The target is a DUF6265 domain-containing protein from Sphingomonadales, possibly a single domain of it: MHRQYWIASTACMALALPASAQESDLGWLVGKWCTEKSEAARTTTCETWTPIGNGVMRGLGKTLHERYITIDEQMEIRRDGEGFVLHSEPIRQKPTNFFARGVQPAMAVRFENRAHDYPQVVRYWREGDMLMAEISLADGSKPRRWTYRREPVPE

The starting binder is an antibody Fv, numbered sequentially along each chain: VH: QVQLVQSGAEVKKPGASVKVSCKASGYTDDDYGITWVRQAPGQGLEWMGWIDPYIGSTNYAQRLQGRVTMTTDTSTSTAYMELRSLRSDDTAVYYCARHEPLPLHGAIVWFDPWGQGTLVTVSS VL: DIQMTQSPSSLSASVGDRVTITCRASQSIRNYLNWYQQKPGKAPKLLISAASVLESGVPSRFSGSGSGTDFTLTISSLQPDDFATYYCQQAYGSEFTFGQGTKLEIK

Modelled complex:
Amino acid sequence: MHRQYWIASTACMALALPASAQESDLGWLVGKWCTEKSEAARTTTCETWTPIGNGVMRGLGKTLHERYITIDEQMEIRRDGEGFVLHSEPIRQKPTNFFARGVQPAMAVRFENRAHDYPQVVRYWREGDMLMAEISLADGSKPRRWTYRREPVPE
Amino acid sequence: QVQLVQSGAEVKKPGASVKVSCKASGYTDDDYGITWVRQAPGQGLEWMGWIDPYIGSTNYAQRLQGRVTMTTDTSTSTAYMELRSLRSDDTAVYYCARHEPLPLHGAIVWFDPWGQGTLVTVSS
Amino acid sequence: DIQMTQSPSSLSASVGDRVTITCRASQSIRNYLNWYQQKPGKAPKLLISAASVLESGVPSRFSGSGSGTDFTLTISSLQPDDFATYYCQQAYGSEFTFGQGTKLEIK
Repeated sequence: MHRQYWIASTACMALALPASAQESDLGWLVGKWCTEKSEAARTTTCETWTPIGNGVMRGLGKTLHERYITIDEQMEIRRDGEGFVLHSEPIRQKPTNFFARGVQPAMAVRFENRAHDYPQVVRYWREGDMLMAEISLADGSKPRRWTYRREPVPE
Repeated sequence: QVQLVQSGAEVKKPGASVKVSCKASGYTDDDYGITWVRQAPGQGLEWMGWIDPYIGSTNYAQRLQGRVTMTTDTSTSTAYMELRSLRSDDTAVYYCARHEPLPLHGAIVWFDPWGQGTLVTVSS
Repeated sequence: DIQMTQSPSSLSASVGDRVTITCRASQSIRNYLNWYQQKPGKAPKLLISAASVLESGVPSRFSGSGSGTDFTLTISSLQPDDFATYYCQQAYGSEFTFGQGTKLEIK
């Protein structure tokens, strides 16, 4: 029960910053991101993405239910020509690569692998101060979406 | 709170089929997985399989492949488990249970809540 | 597939006793293990998730520990309500298999 809830309280009036060349290395994805807790949501899903170092951006997927945490997936993003490769290692599945070929739109990235059963597409993009994540089939059907807010850095 | 209510007990002959229903009631959202577990008299719990109603994917226990079908009707919030070619050793209480969908991150799942169970008796 | 072996298969104990039930996985399942309690004629009830996390409404005398392949369920001081059958269940593999159960009876 980590269903996304529509949060309409984004007040981004200070968003005069253009999507600039600093977006080309996915810096807009860096941070600790969690779904918003509510009475209807039994779980919170989080992703932590590190700044690129030695050509690699490292990701960690986890699920929180009340007071326990599972660390479910290790991820890496590497540059691949003008694009990127997402390497995903979930606990239950074979490691899988998803490809974002060519130049990506500002503050957005789309990874694809049509040979995978589900998902075939993994998307990230920013909407104001939120990070959006979505998985789907290649034709966009059967989407599953998370709305993340940036969590304060505890360290 | 969420409750899972199952269909009533059934008596079947060997070779027949049975279809057990599991209806979610109370406050729910539609993003749940449903697991089926059975328990023969005096025996332990045996996992049978799960269904993710949203994407329609299923995963069946190897020992039941070819004999079991799990489906859902999202308009009625009801899951179904059909077991075919029944044998006397299929006599058991059949439970449904809720769990989180199996996401890309491979989150741990647990079964909560459970249905009340459906006794299926297979006898000549 | 991942086999779960519980020990002991049955156990007699008195009210007030400390009881330990073990569960062993045939390969590492990290902390992806849940514990259930089942009373006769009733559906199983979730006690502990993720090896050690006590579910809401479960008495604090229950605790779980372990990771990898070896796990324990401990009841620090048995109460009359605790006489039941206990199951571990792994959630790491493609099939979510249960241990064979441990029946806890009053001595």

The site is a set of strands and their adjoining loops. Heavy CDR-H1 and CDR-H2 meet target Lys142, Pro143 and Arg144, CDR-H3 lies across the strands near target Glu47 and Glu73, and the light chain covers target Tyr68 to Asp72 and Ile91. All structures and binding effects here come from computational prediction, not from experiments. Each round mutates the incumbent, the best design so far, and is compared with it.

Round 1 introduces heavy p.Tyr54Phe/p.Arg98Phe, and computed binding goes down. Tyr54, in CDR-H2, lies against target Lys142, Pro143 and Arg144 and hydrogen-bonds to the Pro143 backbone. Phenylalanine keeps the ring but lacks the hydroxyl. Replacing Arg98 removes a positive charge near target Arg42, which looks useful, but the mutant has no reliable pose in which to separate the effects.

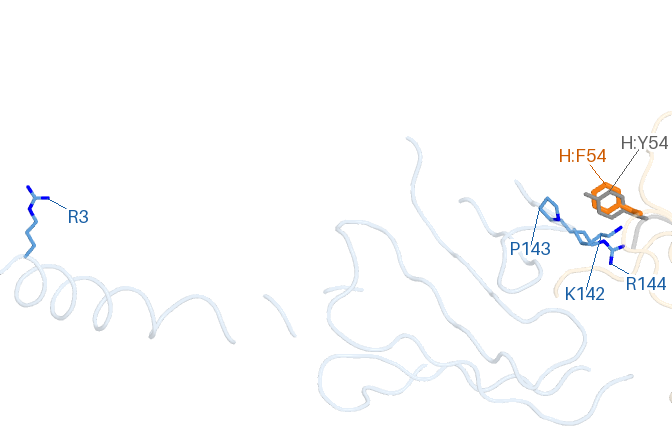
Heavy p.Tyr54Phe near target Lys142, Pro143 and Arg144, with the old side chain gray, the new one orange and target residues blue. Dashes in these pictures mark polar contacts in a single prediction; a bond that most other predictions lack is treated as absent in the text.

In round 2, heavy p.Asp29Ser/p.His105Pro/p.Ile108Val leaves predicted binding about level. His105, in CDR-H3, hydrogen-bonds to target Glu47 and Glu73, whereas proline only rests against Glu73. The pose shifts, Val108 settles against target Thr70 and Ile71, perhaps compensating, and heavy Asp31 loses its salt bridge to target Arg144. Position 29 makes no lasting contact either way. The incumbent stays.

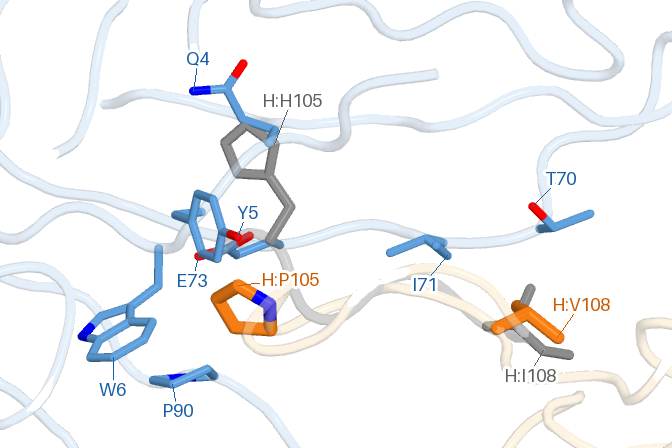
Heavy p.His105Pro/p.Ile108Val near target Thr70, Ile71 and Glu73.

Round 3, heavy p.Asp30Gln/p.Tyr54Lys, is expected to reduce affinity. Asp30 has no stable contact to lose. Lysine at 54 would put a positive charge beside target Lys142 and Arg144, a plausible liability, though the model cannot place this mutant with confidence.

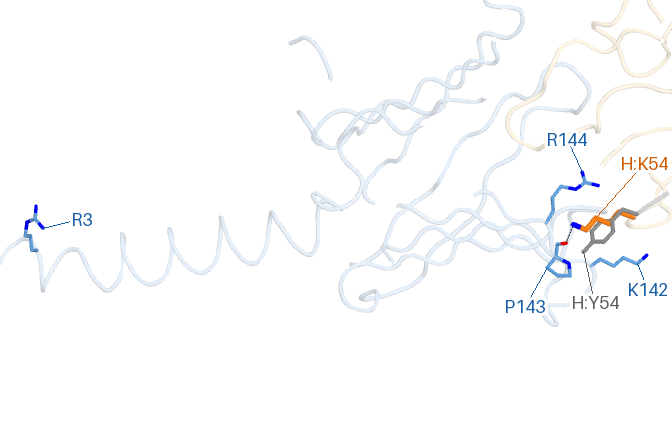
Heavy p.Tyr54Lys beside target Lys142, Pro143 and Arg144.

Heavy p.Tyr54Phe/p.Ala107Val, in round 4, is predicted to diminish binding sharply. The hydroxyl at 54 goes again, and a branched side chain replaces the small Ala107, which sits against target Thr63. Crowding is possible, but no dependable pose shows it.

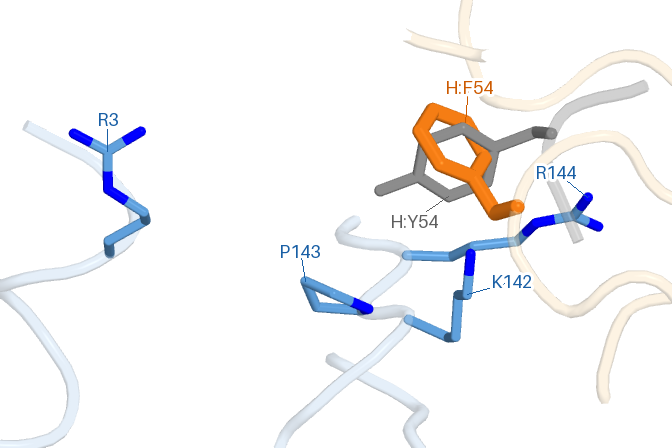
Heavy p.Tyr54Phe with target Lys142, Pro143 and Arg144.

Round 5 combines heavy p.Asp31Glu/p.Pro101Phe with light p.Gly93Ile and is expected to hurt binding. Glutamate lengthens the side chain that pairs with target Arg144. The other mutations add bulk at Pro101, which has no regular contact, and Gly93, which grazes target Arg92. The pose is too uncertain to assign blame.

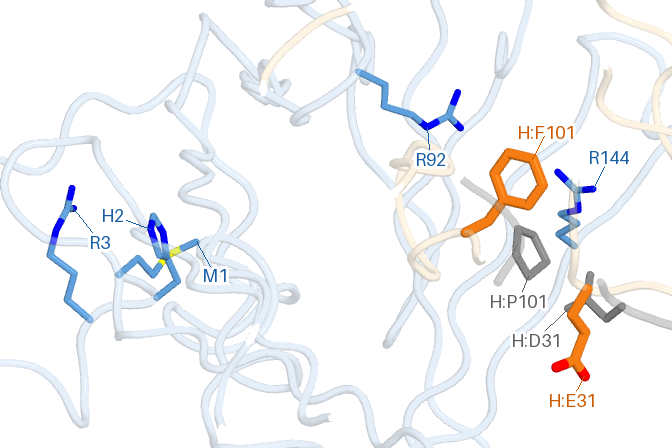
Heavy p.Asp31Glu/p.Pro101Phe with target Arg92 and Arg144.

With heavy p.Tyr54Phe/p.Pro103Tyr in round 6, computed binding falls. Pro103 makes no consistent contact, though replacing it could reshape CDR-H3, and again no trustworthy pose emerges. Phe54 is now common to several setbacks, which casts suspicion on the missing hydroxyl without isolating it.

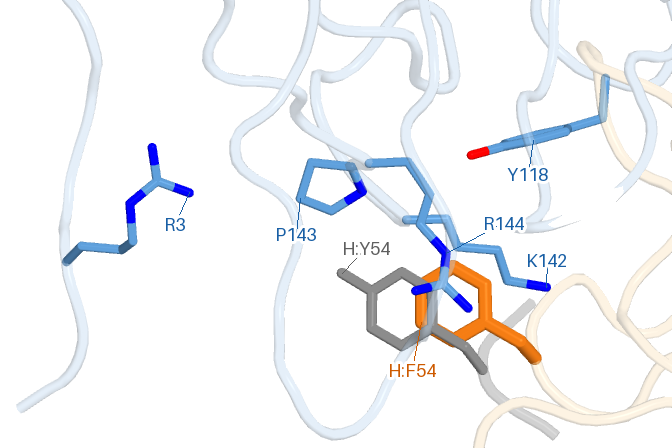
Heavy p.Tyr54Phe near target Tyr118, Lys142, Pro143 and Arg144.

Round 7 pairs heavy p.Ala107Gly with light p.Ser52Arg/p.Ser94Arg, and computed binding goes up. In CDR-L2, the long Arg52 reaches target Tyr68, where serine had no lasting contact. Gly107 gives up the packing on target Thr63 and only brushes Asp72 and Arg92, while light Arg94 loses serine's faint touch on target Arg92. The new packing or a more pliable CDR-H3 may be responsible. All three mutations carry forward.

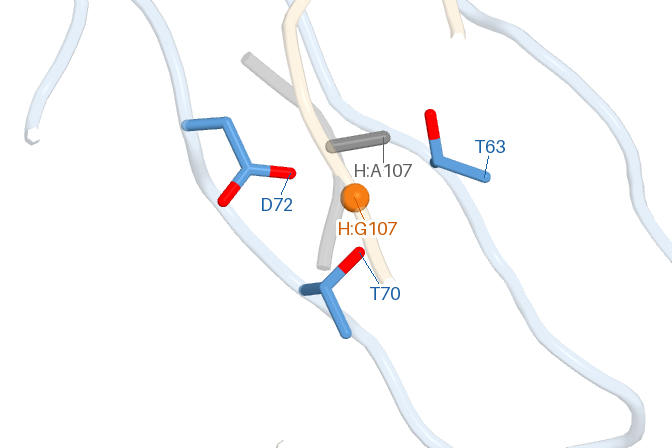
Heavy p.Ala107Gly among target Thr63, Thr70 and Asp72.

Round 8, heavy p.Leu104Lys with light p.Asn31Val, is predicted to boost binding greatly. Leu104 offers only hydrophobic contact with target Ile135 and Trp146. Lysine packs against target Ala133 and Trp146, and also forms a salt bridge with Glu47 and a hydrogen bond with Tyr124. Its hydrocarbon stem and charged tip seem well suited to a hydrophobic patch beside an acid. Heavy Trp110 and Asp112 also pick up contacts with target Arg42. Light Val31 scarcely meets target Thr70, so Lys104 is the likelier contributor. This becomes the incumbent.

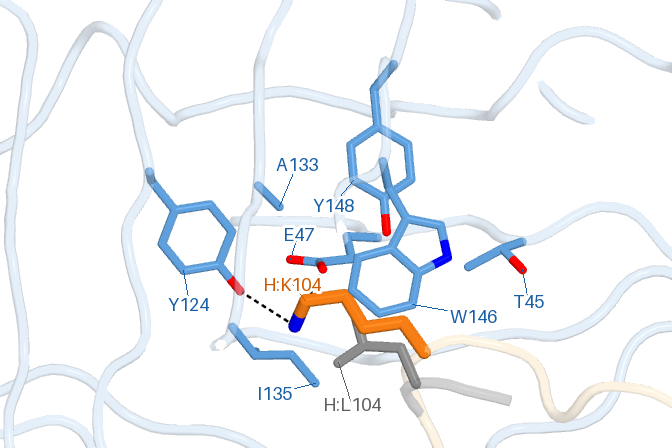
Heavy p.Leu104Lys among target Glu47, Tyr124, Ala133, Ile135 and Trp146.

In round 9, heavy p.Asp31Ser/p.His105Asn with light p.Arg52Lys is expected to lower affinity. Ser31 forfeits the salt bridge to target Arg144. Asn105 keeps a hydrogen bond to target Glu73 but loses histidine's bonds to Glu47 and the Cys46 backbone. Light Lys52 still lies against target Tyr68, so the heavy-chain losses are the more probable cause.

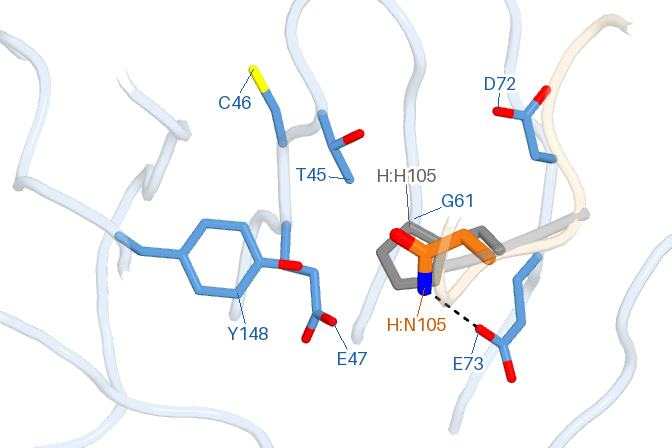
Heavy p.His105Asn near target Cys46, Glu47, Gly61 and Glu73.

Round 10 brings heavy p.Pro103Gly and light p.Val31Asn, which are expected to enhance affinity. Restored Asn31 hydrogen-bonds to the backbone of target Ile69, which a valine side chain cannot do. Gly103, like proline, hardly touches the target but may let CDR-H3 relax. Heavy Ile108 now packs against target Thr63 and Thr70, and light Tyr32 bonds to the target Ile71 backbone. Both mutations are kept, so Val31 was not needed for a better prediction.

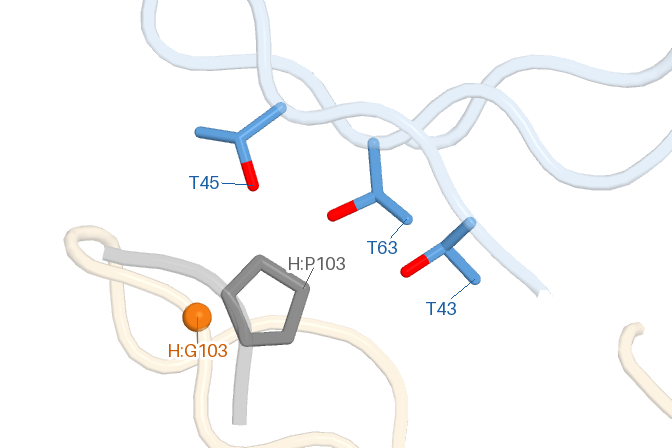
Heavy p.Pro103Gly near target Thr43, Thr45 and Thr63.

Computed binding drops steeply in round 11, with heavy p.Asp29Leu/p.Gly107Asn. Asn107 retains glycine's backbone hydrogen bond to target Arg92 and adds packing on Ile71, but neighboring Gly106 loses its own bond to Arg92. Salt bridges from heavy Asp31 to target Arg144 and from heavy Glu100 to target Arg42 also vanish. Together with round 4, this suggests little room at 107, although Leu29 could act indirectly despite making no stable contact.

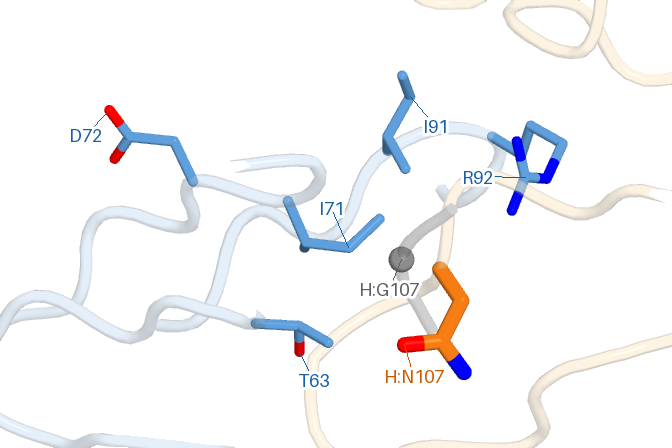
Heavy p.Gly107Asn near target Ile71, Asp72 and Arg92.

Round 12, heavy p.His105Gly with light p.Gly93Ser, is predicted to weaken binding. Glycine abandons histidine's hydrogen bonds to target Glu47 and Glu73, while light position 93 skims target Arg92 as before. Heavy Lys104 gains a salt bridge to Glu73 but leaves Ala133, and heavy Ile108 slips off target Thr63. His105 probably helps seat this version of the loop, though round 2 tolerated proline there with different neighbors and a shifted pose.

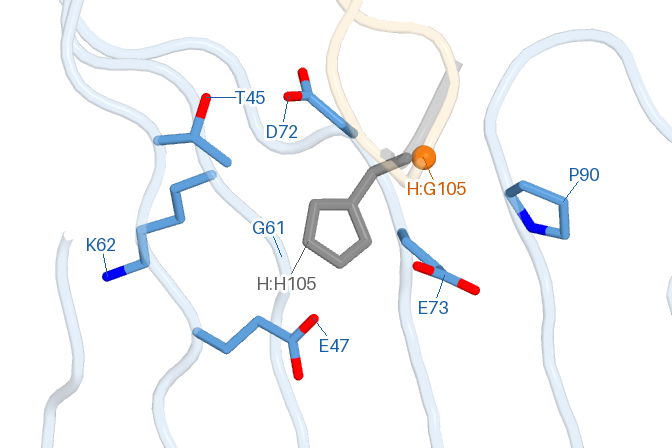
Heavy p.His105Gly near target Glu47, Gly61, Asp72 and Glu73.

Heavy p.Asp29Lys/p.Tyr54Trp and light p.Tyr92Ile make up round 13, which is expected to hurt binding badly. Trp54 still lies against target Lys142 and Arg144 but loses both packing and hydrogen bonding with Pro143. Light Ile92 makes only glancing contact with target Ile91, where tyrosine packed. Lys29 stays clear of the target, yet the salt bridge from heavy Asp31 to target Arg144 disappears, as it does whenever Asp29 is replaced in these rounds.

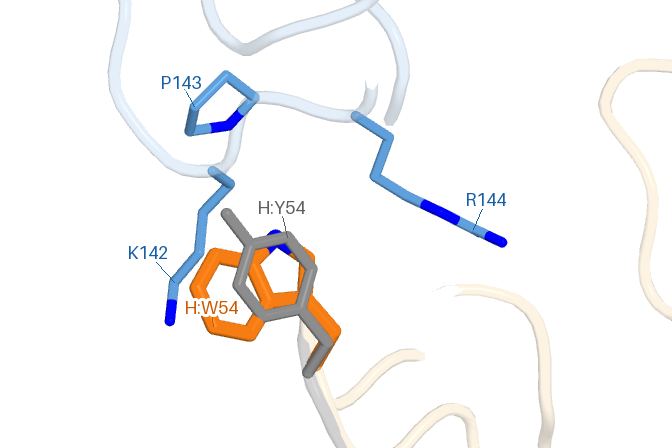
Heavy p.Tyr54Trp against target Lys142, Pro143 and Arg144.

In round 14, light p.Tyr32Ile/p.Val53Thr/p.Gly93Ser sends computed binding down. Tyr32 packs against target Thr70 and Ile91 and hydrogen-bonds to Asp72 and the Ile71 backbone; the shorter, nonpolar isoleucine keeps only Thr70. Thr53 holds target His65 and Glu66 but loses Tyr68, and Ser93 changes little. Heavy Glu100 and Asp112 also lose their salt bridges to target Arg42, suggesting a wider disturbance.

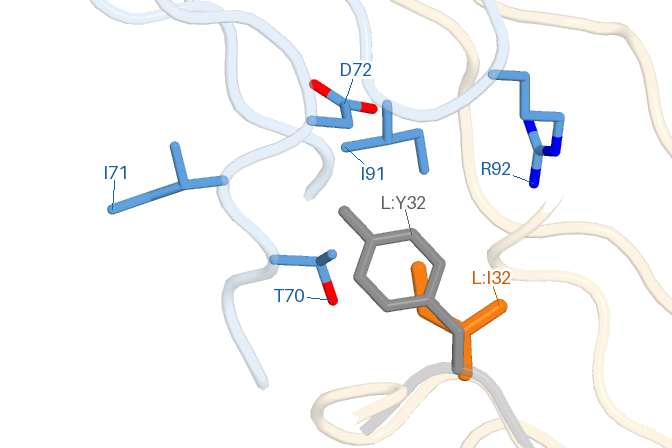
Light p.Tyr32Ile near target Thr70, Ile71, Asp72 and Ile91.

The best design comes from round 10 and is predicted to bind far better than the start, with a confidently modelled interface. It carries heavy p.Pro103Gly/p.Leu104Lys/p.Ala107Gly and light p.Ser52Arg/p.Ser94Arg: VH: QVQLVQSGAEVKKPGASVKVSCKASGYTDDDYGITWVRQAPGQGLEWMGWIDPYIGSTNYAQRLQGRVTMTTDTSTSTAYMELRSLRSDDTAVYYCARHEPLGKHGGIVWFDPWGQGTLVTVSS VL: DIQMTQSPSSLSASVGDRVTITCRASQSIRNYLNWYQQKPGKAPKLLISAARVLESGVPSRFSGSGSGTDFTLTISSLQPDDFATYYCQQAYGREFTFGQGTKLEIK

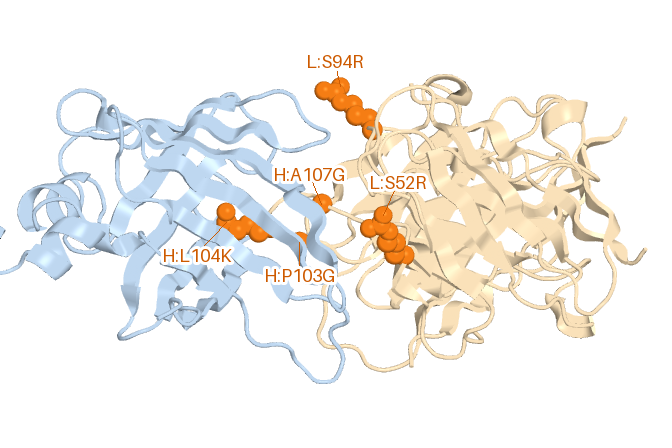
The final complex, with the target pale blue, the binder pale orange and side chains that differ from the start as orange spheres.

The predictions favor a CDR-H3 with lysine at 104, reaching past target Trp146 to Glu47, histidine at 105, bonding to target Glu47 and Glu73, and glycines at 103 and 107. They favor acids opposite the target's arginines: heavy Asp31 and Asp52 for Arg144, and heavy Glu100, heavy Asp112 and light Glu55 for Arg42. Tyrosines at heavy 54 and light 32 supply both a packing ring and a hydrogen-bonding hydroxyl. Light Asn31 bonds to the target backbone, light Arg52 and Val53 cover target Tyr68, and light Tyr92 covers target Ile91. Since mutations always come in combination, the cautions are provisional: avoid replacing those tyrosines, adding bulk at heavy 107, or removing the acids at heavy 29 and 31.